# A nanobody against phosphocarrier protein HPr

Our target is phosphocarrier protein HPr from Halanaerobium: MINAFYISEDKNNYPFQTNQEEMKGGKNLKSCLIELKNKTGLHARPASQFVSEAKNYESEVEIGKDNRSVNAKSIMGLMTLEASYGDKIKLIVNGNDEDKALKELAELVKSFE

Our starting nanobody, numbered sequentially like the target: QVQLVETGGGLVQAGGSLRLSCAASGSTSSVKTMGWFRQAPGKEREFVATIVRRGGSTYYADSVKGRFTISRDNGKNMVYLQMHSLKPEDTAIYYCAASTLWWSLSPDQYAYWGQGTQVTVSS

Here is the predicted structure of the unmutated complex.
């Protein structure tokens, strides 16, 4: 199974399918790839904590897994993703505060135990 | 709501080219991603190509990479699929689709669909 962010890509149009590495500077969506290392992944308290923190930012926030994504400011949406220990998720942000949102939310995910 | 209308399908010989167009109308401000899917007889609808509104990033299925190009018209709600080096296995109904999510490669992530346009590639 291929990674949700990685589809056989046209190298001429090569943006956000990889980790947080920027391909074309500021014209692409801000995103990063994070492997979930915590026991519960994005379920229960981690999910509610992420949603609560995401709501503090003006930016839209999505989390993707495989070929799907969800609105990460919705607890019900986030739970349907079923992101678990060992899954690689794509954190996607878009808005005026997207740089701060990406940084802080990525750190939050990495801080889960 | 969003309405999508595909045009440009038809019959073409193997090795030939076609350009599909998709016009979007209605409440299009929420559309973040548009794409093309196709369905051959007896098969499931499969991803072909997608283009993200911000930045214009594109993604292609392995089977069409290097042969198909998805593009968008600035200032209009138009998306195109330029198809080159067509093969009989490209024969399918091609659907334009629109999503309100930034990352959408699965058909169930697309809220709006066109009626489809037939592409037939003869050997």
């Amino acid at each position: 199974m291929i990674n949700a962010f990685y589809i056989s890509e046209d190298k001429n149009n090569y943006p956000f399918q990889t980790n947080q590495e920027e391909m074309k500077g500021g014209k692409n969506l801000k995103s990063c790839l994070i492997e979930l290392k915590n026991k519960t992944g994005l379920h229960a308290r981690p999910a509610s904590q992420f949603v609560s923190e995401a709501k503090n930012y003006e930016s839209e926030v999505e989390i993707g897994k495989d070929n799907r994504s969800v609105n990460a400011k919705s607890i019900m949406g986030l739970m349907t993703l079923e992101a678990s220990y060992g899954d690689k998720i794509k954190l996607i942000v878009n808005g005026n505060d997207e740089d701060k949102a990406l940084k802080e939310l990525a750190e939050l995910v990495k801080s889960f135990e | 709501q969003v309405q999508l209308v595909e045009t440009g399908g038809g019959l073409v010989q193997a090795g030939g080219s076609l350009r599909l167009s998709c016009a979007a109308s209605g409440s299009t401000s929420s559309v973040k991603t548009m794409g093309w899917f196709r369905q051959a007889p007896g098969k499931e609808r499969e991803f072909v190509a997608t283009i993200v509104r911000r930045g214009g990033s594109t993604y292609y299925a392995d089977s069409v990479k290097g042969r198909f190009t998805i593009s968008r018209d600035n200032g209009k709600n138009m998306v195109y699929l330029q198809m080159h080096s067509l093969k009989p296995e490209d024969t399918a109904i091609y659907y334009c689709a629109a999503s309100t999510l930034w990352w959408s490669l699965s058909p169930d992530q697309y809220a709006y669909w066109g009626q489809g346009t037939q592409v037939t590639v003869s050997s």

Every structure and outcome here comes from computation, with nothing measured by experiment.

## Position 54 in CDR2

We begin with R54→S. The binder's R54 rests against target L29, hydrogen-bonds to N94 and forms a salt bridge with E98. This change is predicted to weaken binding. Serine finds no lasting partner and the binder shifts, probably because such a short, neutral side chain cannot replace arginine's reach and charge. We keep the starting sequence as our working design.

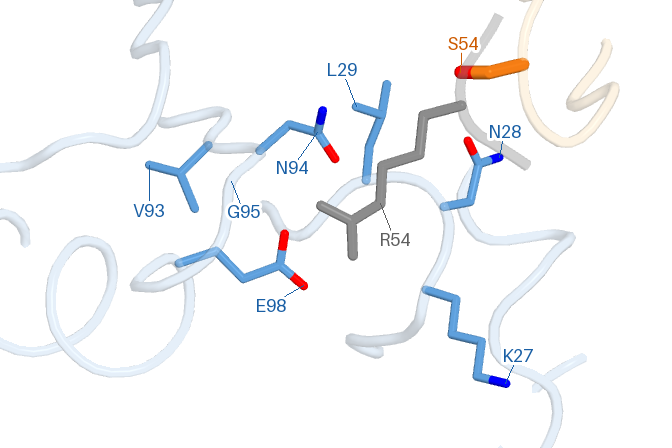
R54→S near target L29, N94 and E98, with the old side chain gray, the new one orange and target residues blue. Only one of the repeated predictions is pictured each time, with dashes for its possible hydrogen bonds; the text counts only contacts that most of the models share.

Now try R54→Y, offering an aromatic ring to those same target residues. The change is predicted to hurt binding badly, and no reliable complex emerges. Bulk evidently is not enough: tyrosine is stiffer than arginine and has no charge to pair with target E98.

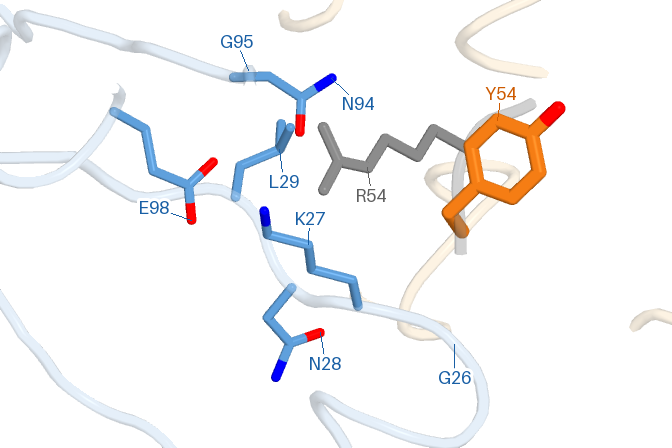
R54→Y among target L29, N94 and E98.

## CDR3 and the neighbouring loops

The next variant combines V52→N, L101→G, W103→F and Q109→A. In CDR2, V52 grazes target L29. In CDR3, L101 leans on target E62, and Q109 meets target R68 and the S69 backbone. The binder's W103 covers target A4, F5, F16 and S69, with hydrogen bonds to D66 and S69. Together, the changes seem to hurt a great deal in the model. The binder has no dependable placement, and we cannot tell which change is responsible.

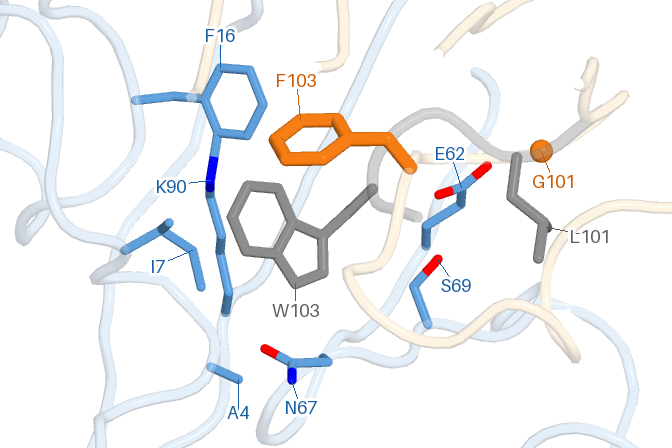
W103→F and L101→G laid onto the earlier pose, near target F16, E62 and S69.

Consider K32→R, R54→L, L105→Q and D108→P. The binder's K32 in CDR1, R54 in CDR2 and D108 in CDR3 form salt bridges with target E60, E98 and R68, respectively. Its L105 lies against target N67, their backbones hydrogen-bonded. The predicted call is far worse, with no convincing pose. Removing the charges at binder positions 54 and 108 may contribute, as may proline's constraint on the loop.

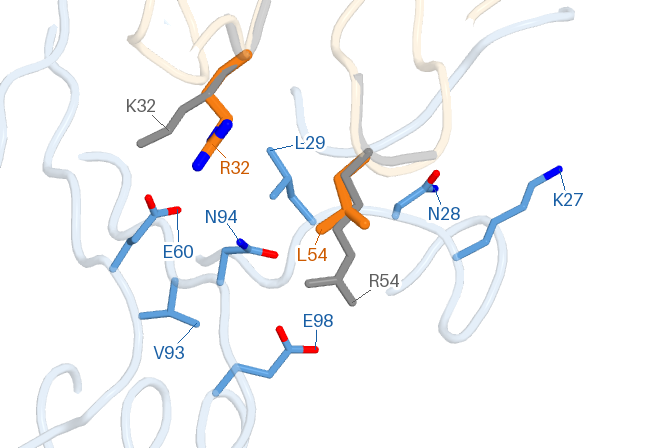
R54→L and K32→R laid onto the earlier pose, near target L29, E60 and E98.

Take W103→F alone, replacing the tryptophan that stretches from target A4, F5 and F16 to D66 and S69. This CDR3 change strengthens predicted binding. The binder repositions, with F103 against target N67 and S69 and its backbone still bonded to S69. Its R54 also gains a hydrogen bond to the target's N28 backbone. The smaller ring may let the loop sit more comfortably. This becomes the working design.

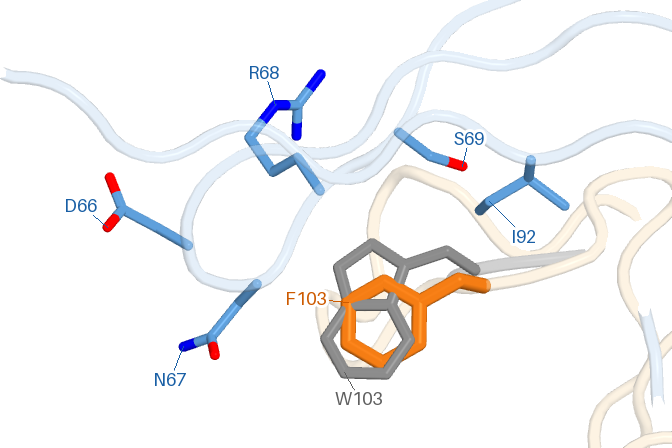
W103→F beside target N67, R68 and S69, with the old binder laid onto the new pose.

## The target's 26–29 loop and nearby strands

Back in CDR2, we make G55→A, where the glycine only brushes target G26, K27 and N28. The change is expected to hurt binding severely, and the model cannot settle on a complex. Those faint contacts do not explain it. Perhaps, with its present neighbours, this position needs glycine's backbone freedom.

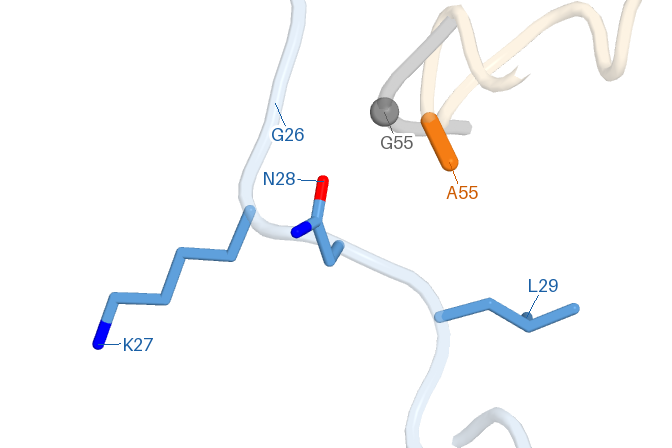
G55→A laid onto the earlier pose, beside target G26, K27, N28 and L29.

Next comes W102→F in CDR3. The tryptophan sits against target L29, E62, I92 and N94, donating a hydrogen bond to E60 while its backbone bonds to E62. The change seems to help in the prediction. In an adjusted pose, phenylalanine keeps those neighbours and the backbone bond, and simply rests against target E60. Nonpolar fit near target L29 and I92 apparently matters more than tryptophan's hydrogen bond. We carry F102 forward.

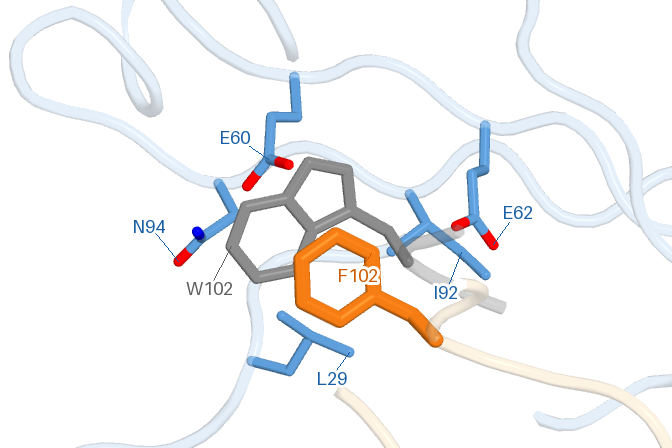
W102→F among target L29, E60, E62, I92 and N94.

Now combine R54→I, T100→P, L101→G and F102→W. The binder's R54 still meets target L29, N94 and E98, and bonds to the K27 and N28 backbones, though it sits near K27's like charge. In CDR3, T100 skims target E62, L101 presses against it, and F102 fills the site we just saw. The computed verdict is much worse, with no trustworthy pose. The variant removes arginine's polar contacts and probably reshapes CDR3, but we cannot separate these effects.

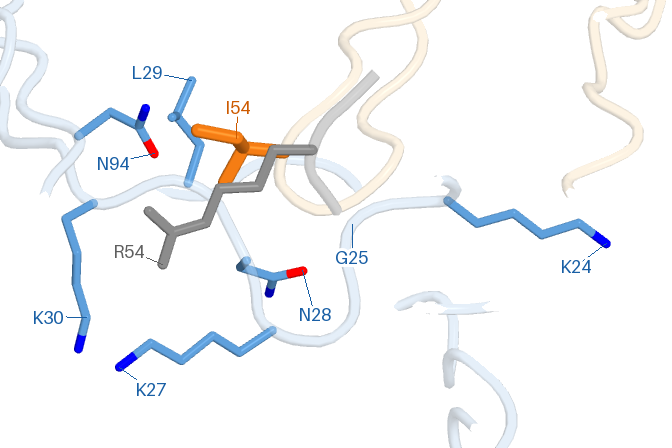
R54→I laid onto the earlier pose, near target K27, N28, L29 and N94.

Our next variant joins G55→A, G56→R and S57→D in CDR2 with F102→L in CDR3. The binder's G55 now shares a backbone hydrogen bond with target G25, while G56 and S57 have no lasting contacts. Its F102 lies by target L29, E60, E62, I92 and N94. These changes strengthen predicted binding, and become part of the working design.

The pose moves, and CDR2 engages the target's loop. The binder's V52 and A55 touch target L29, and R56 lies along target G26 and K27, bonding backbone to backbone with K27. Its D57 contacts target N28 and L29 and bonds to the L29 backbone. Its L102 keeps target L29, E62 and I92, F103 gains a backbone bond to E62, and R54 gives up L29, N94 and E98. No single change gets the credit. But notice that G55→A, so costly alone, is accommodated here, perhaps because its neighbours change with it.

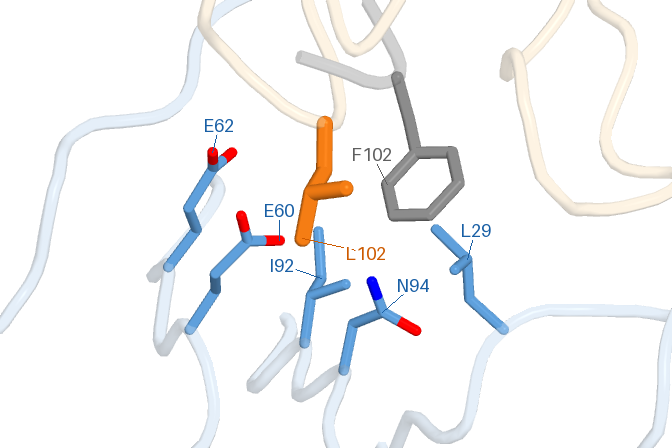
F102→L among target L29, E60, E62, I92 and N94.

## CDR3 along target residues 62 to 70

Within CDR3, we try L101→R, F103→M, S104→Y and S106→D. The binder's L101 touches target E62 and V70. Its F103 nestles against target N67, R68, S69 and I92, with backbone bonds to E62 and S69. Both serines lightly touch target N67, and S106 also skims R68. The combination is predicted to hurt binding greatly, leaving no credible complex. Placing charges near target E62 and R68 looks attractive, but may not compensate for disturbing the loop's packing.

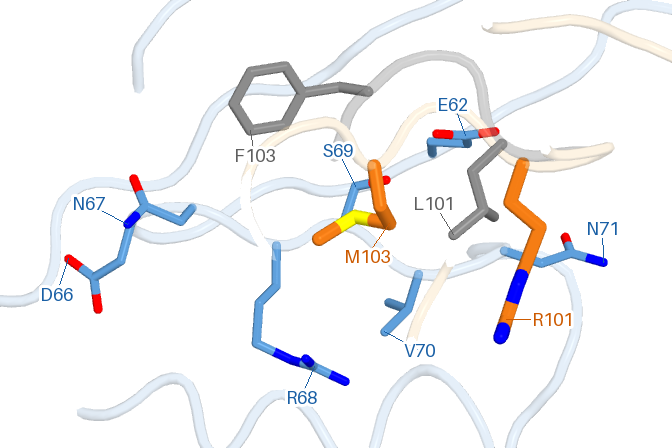
F103→M and L101→R laid onto the earlier pose, near target E62, N67, S69 and V70.

Then we have A55→S, R56→Q, F103→T and Q109→E. The binder's A55 and R56 hold the target's loop at L29, G26 and K27. Its F103 lies along target N67 to S69, and Q109 meets target R68 and the S69 backbone. This set seems, by prediction, to hurt considerably, and its placement is uncertain. Losing the aromatic ring is one plausible cause, although nothing here isolates it.

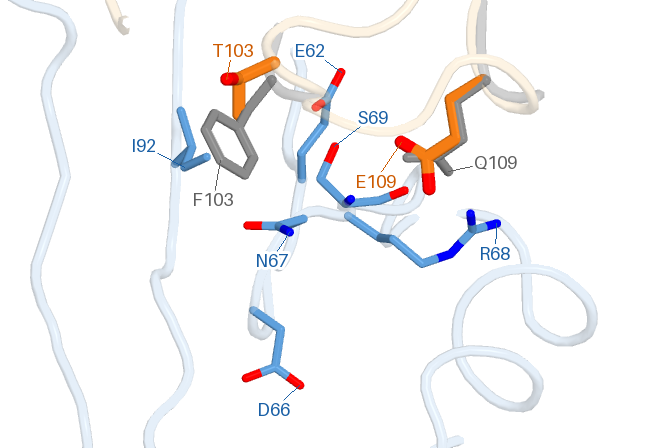
F103→T and Q109→E laid onto the earlier pose, near target N67, R68, S69 and I92.

What about F103→Y, adding a hydroxyl to the ring beside target N67, R68, S69 and I92? The predicted call is worse. The pose shifts, yet tyrosine keeps the old contacts and adds a hydrogen bond to the target's D66 backbone, so the contacts alone do not explain the loss. Tryptophan also made that bond and also trailed phenylalanine. Perhaps reaching target D66 costs more in fit than it returns.

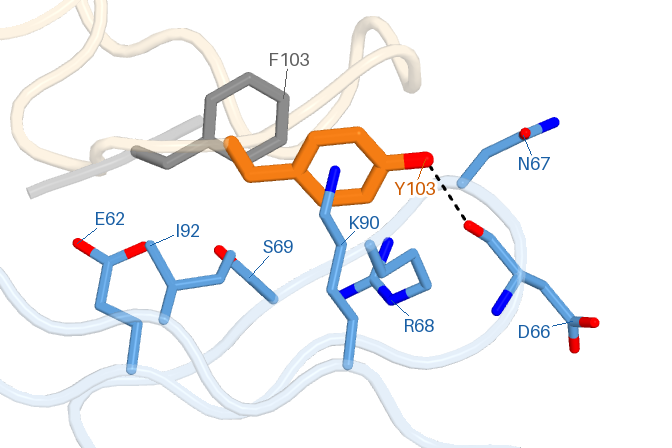
F103→Y beside target D66, N67, R68, S69 and I92.

Further along CDR3, S106→G removes a side chain from a residue that only skims target N67 and R68. This change sharply weakens predicted binding. Glycine still grazes target N67, and the shifted binder even gains a backbone-to-backbone bond between its F103 and target S69. Again the contacts offer little explanation, but serine may help hold the loop in shape.

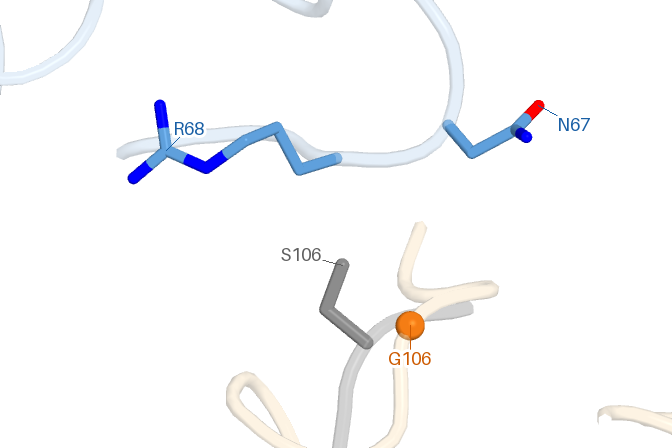
S106→G near target N67 and R68.

## Contacts at target L29 and E62

In CDR2, we make D57→H. The aspartate touches target N28 and L29 and hydrogen-bonds to the L29 backbone. The change is expected to hurt binding substantially. Histidine scarcely reaches target N28, and as the binder moves, its A55, R56 and F103 lose packing against target L29, K27 and R68, respectively. The compact aspartate probably anchors CDR2 in a way the ring cannot.

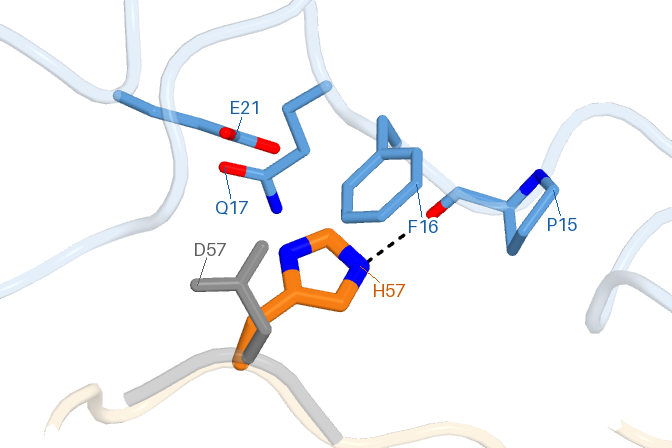
D57→H with target P15, F16, Q17 and E21, the old binder laid onto the new pose.

Now F103→P, at the CDR3 residue that lies against target N67 to S69 and I92 and bonds through its backbone to E62 and S69. The change seems to hurt heavily in the model, which finds no secure pose. Proline lacks both the aromatic surface and a backbone NH, so packing and hydrogen bonding probably suffer together.

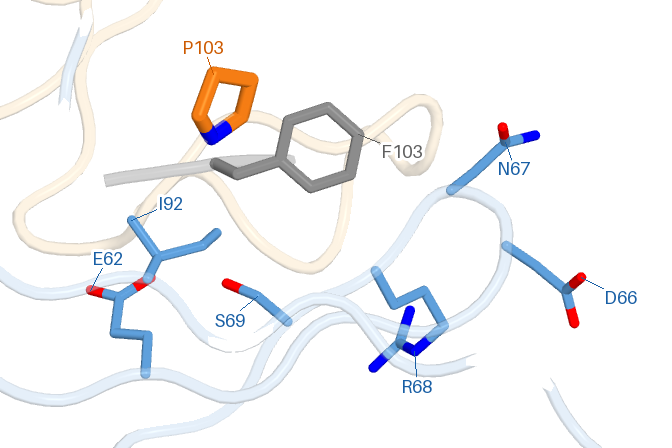
F103→P laid onto the earlier pose, near target E62, N67, R68 and S69.

Nearby, L101→Q replaces the leucine touching target E62 and V70. The computed call is far worse. Glutamine keeps target E62 but loses V70. In the shifted pose, the binder's K32 gains a salt bridge with target E62, while its F103 loses the backbone bond to E62 and gains a backbone-to-backbone bond with S69. A nonpolar side chain against target V70 likely helps keep CDR3 aligned.

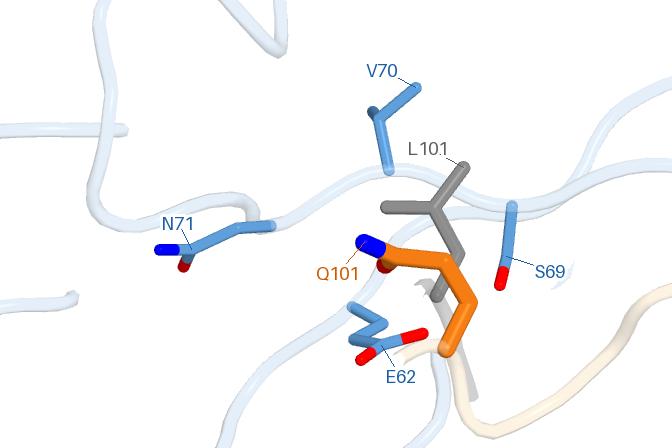
L101→Q near target E62, S69, V70 and N71.

## What this target asks of a binder

The best design carries G55→A, G56→R, S57→D, W102→L and W103→F. It is predicted to bind far better than the start, with a confidently modelled interface.

Its sequence is: QVQLVETGGGLVQAGGSLRLSCAASGSTSSVKTMGWFRQAPGKEREFVATIVRRARDTYYADSVKGRFTISRDNGKNMVYLQMHSLKPEDTAIYYCAASTLLFSLSPDQYAYWGQGTQVTVSS

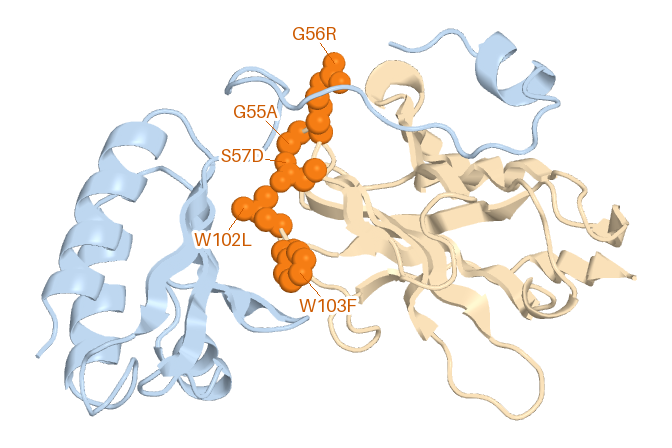
The whole final complex, with the target pale blue, the binder pale orange and side chains that differ from the start as orange spheres.

The predictions favor a nonpolar core in CDR3: leucine at 101 against target V70, a side chain smaller than tryptophan at 102 against target L29 and I92, and phenylalanine at 103 along target N67 to S69. Backbone hydrogen bonds tie this stretch to target E62, N67 and S69.

In CDR2, they favor A55, R56 and D57 as a group against the target's 26–29 loop, with aspartate bonding to the L29 backbone. The binder's K32 and D108 keep salt bridges with target E60 and R68, and its Q109 bonds to the S69 backbone, though none of these is tested alone.

The predictions argue against glutamine at binder position 101, tryptophan, tyrosine or proline at 103, histidine at 57, and serine or tyrosine at 54 in the starting pose. They also urge care with lightly touching residues such as the binder's G55 and S106, where a small change can carry a large predicted cost.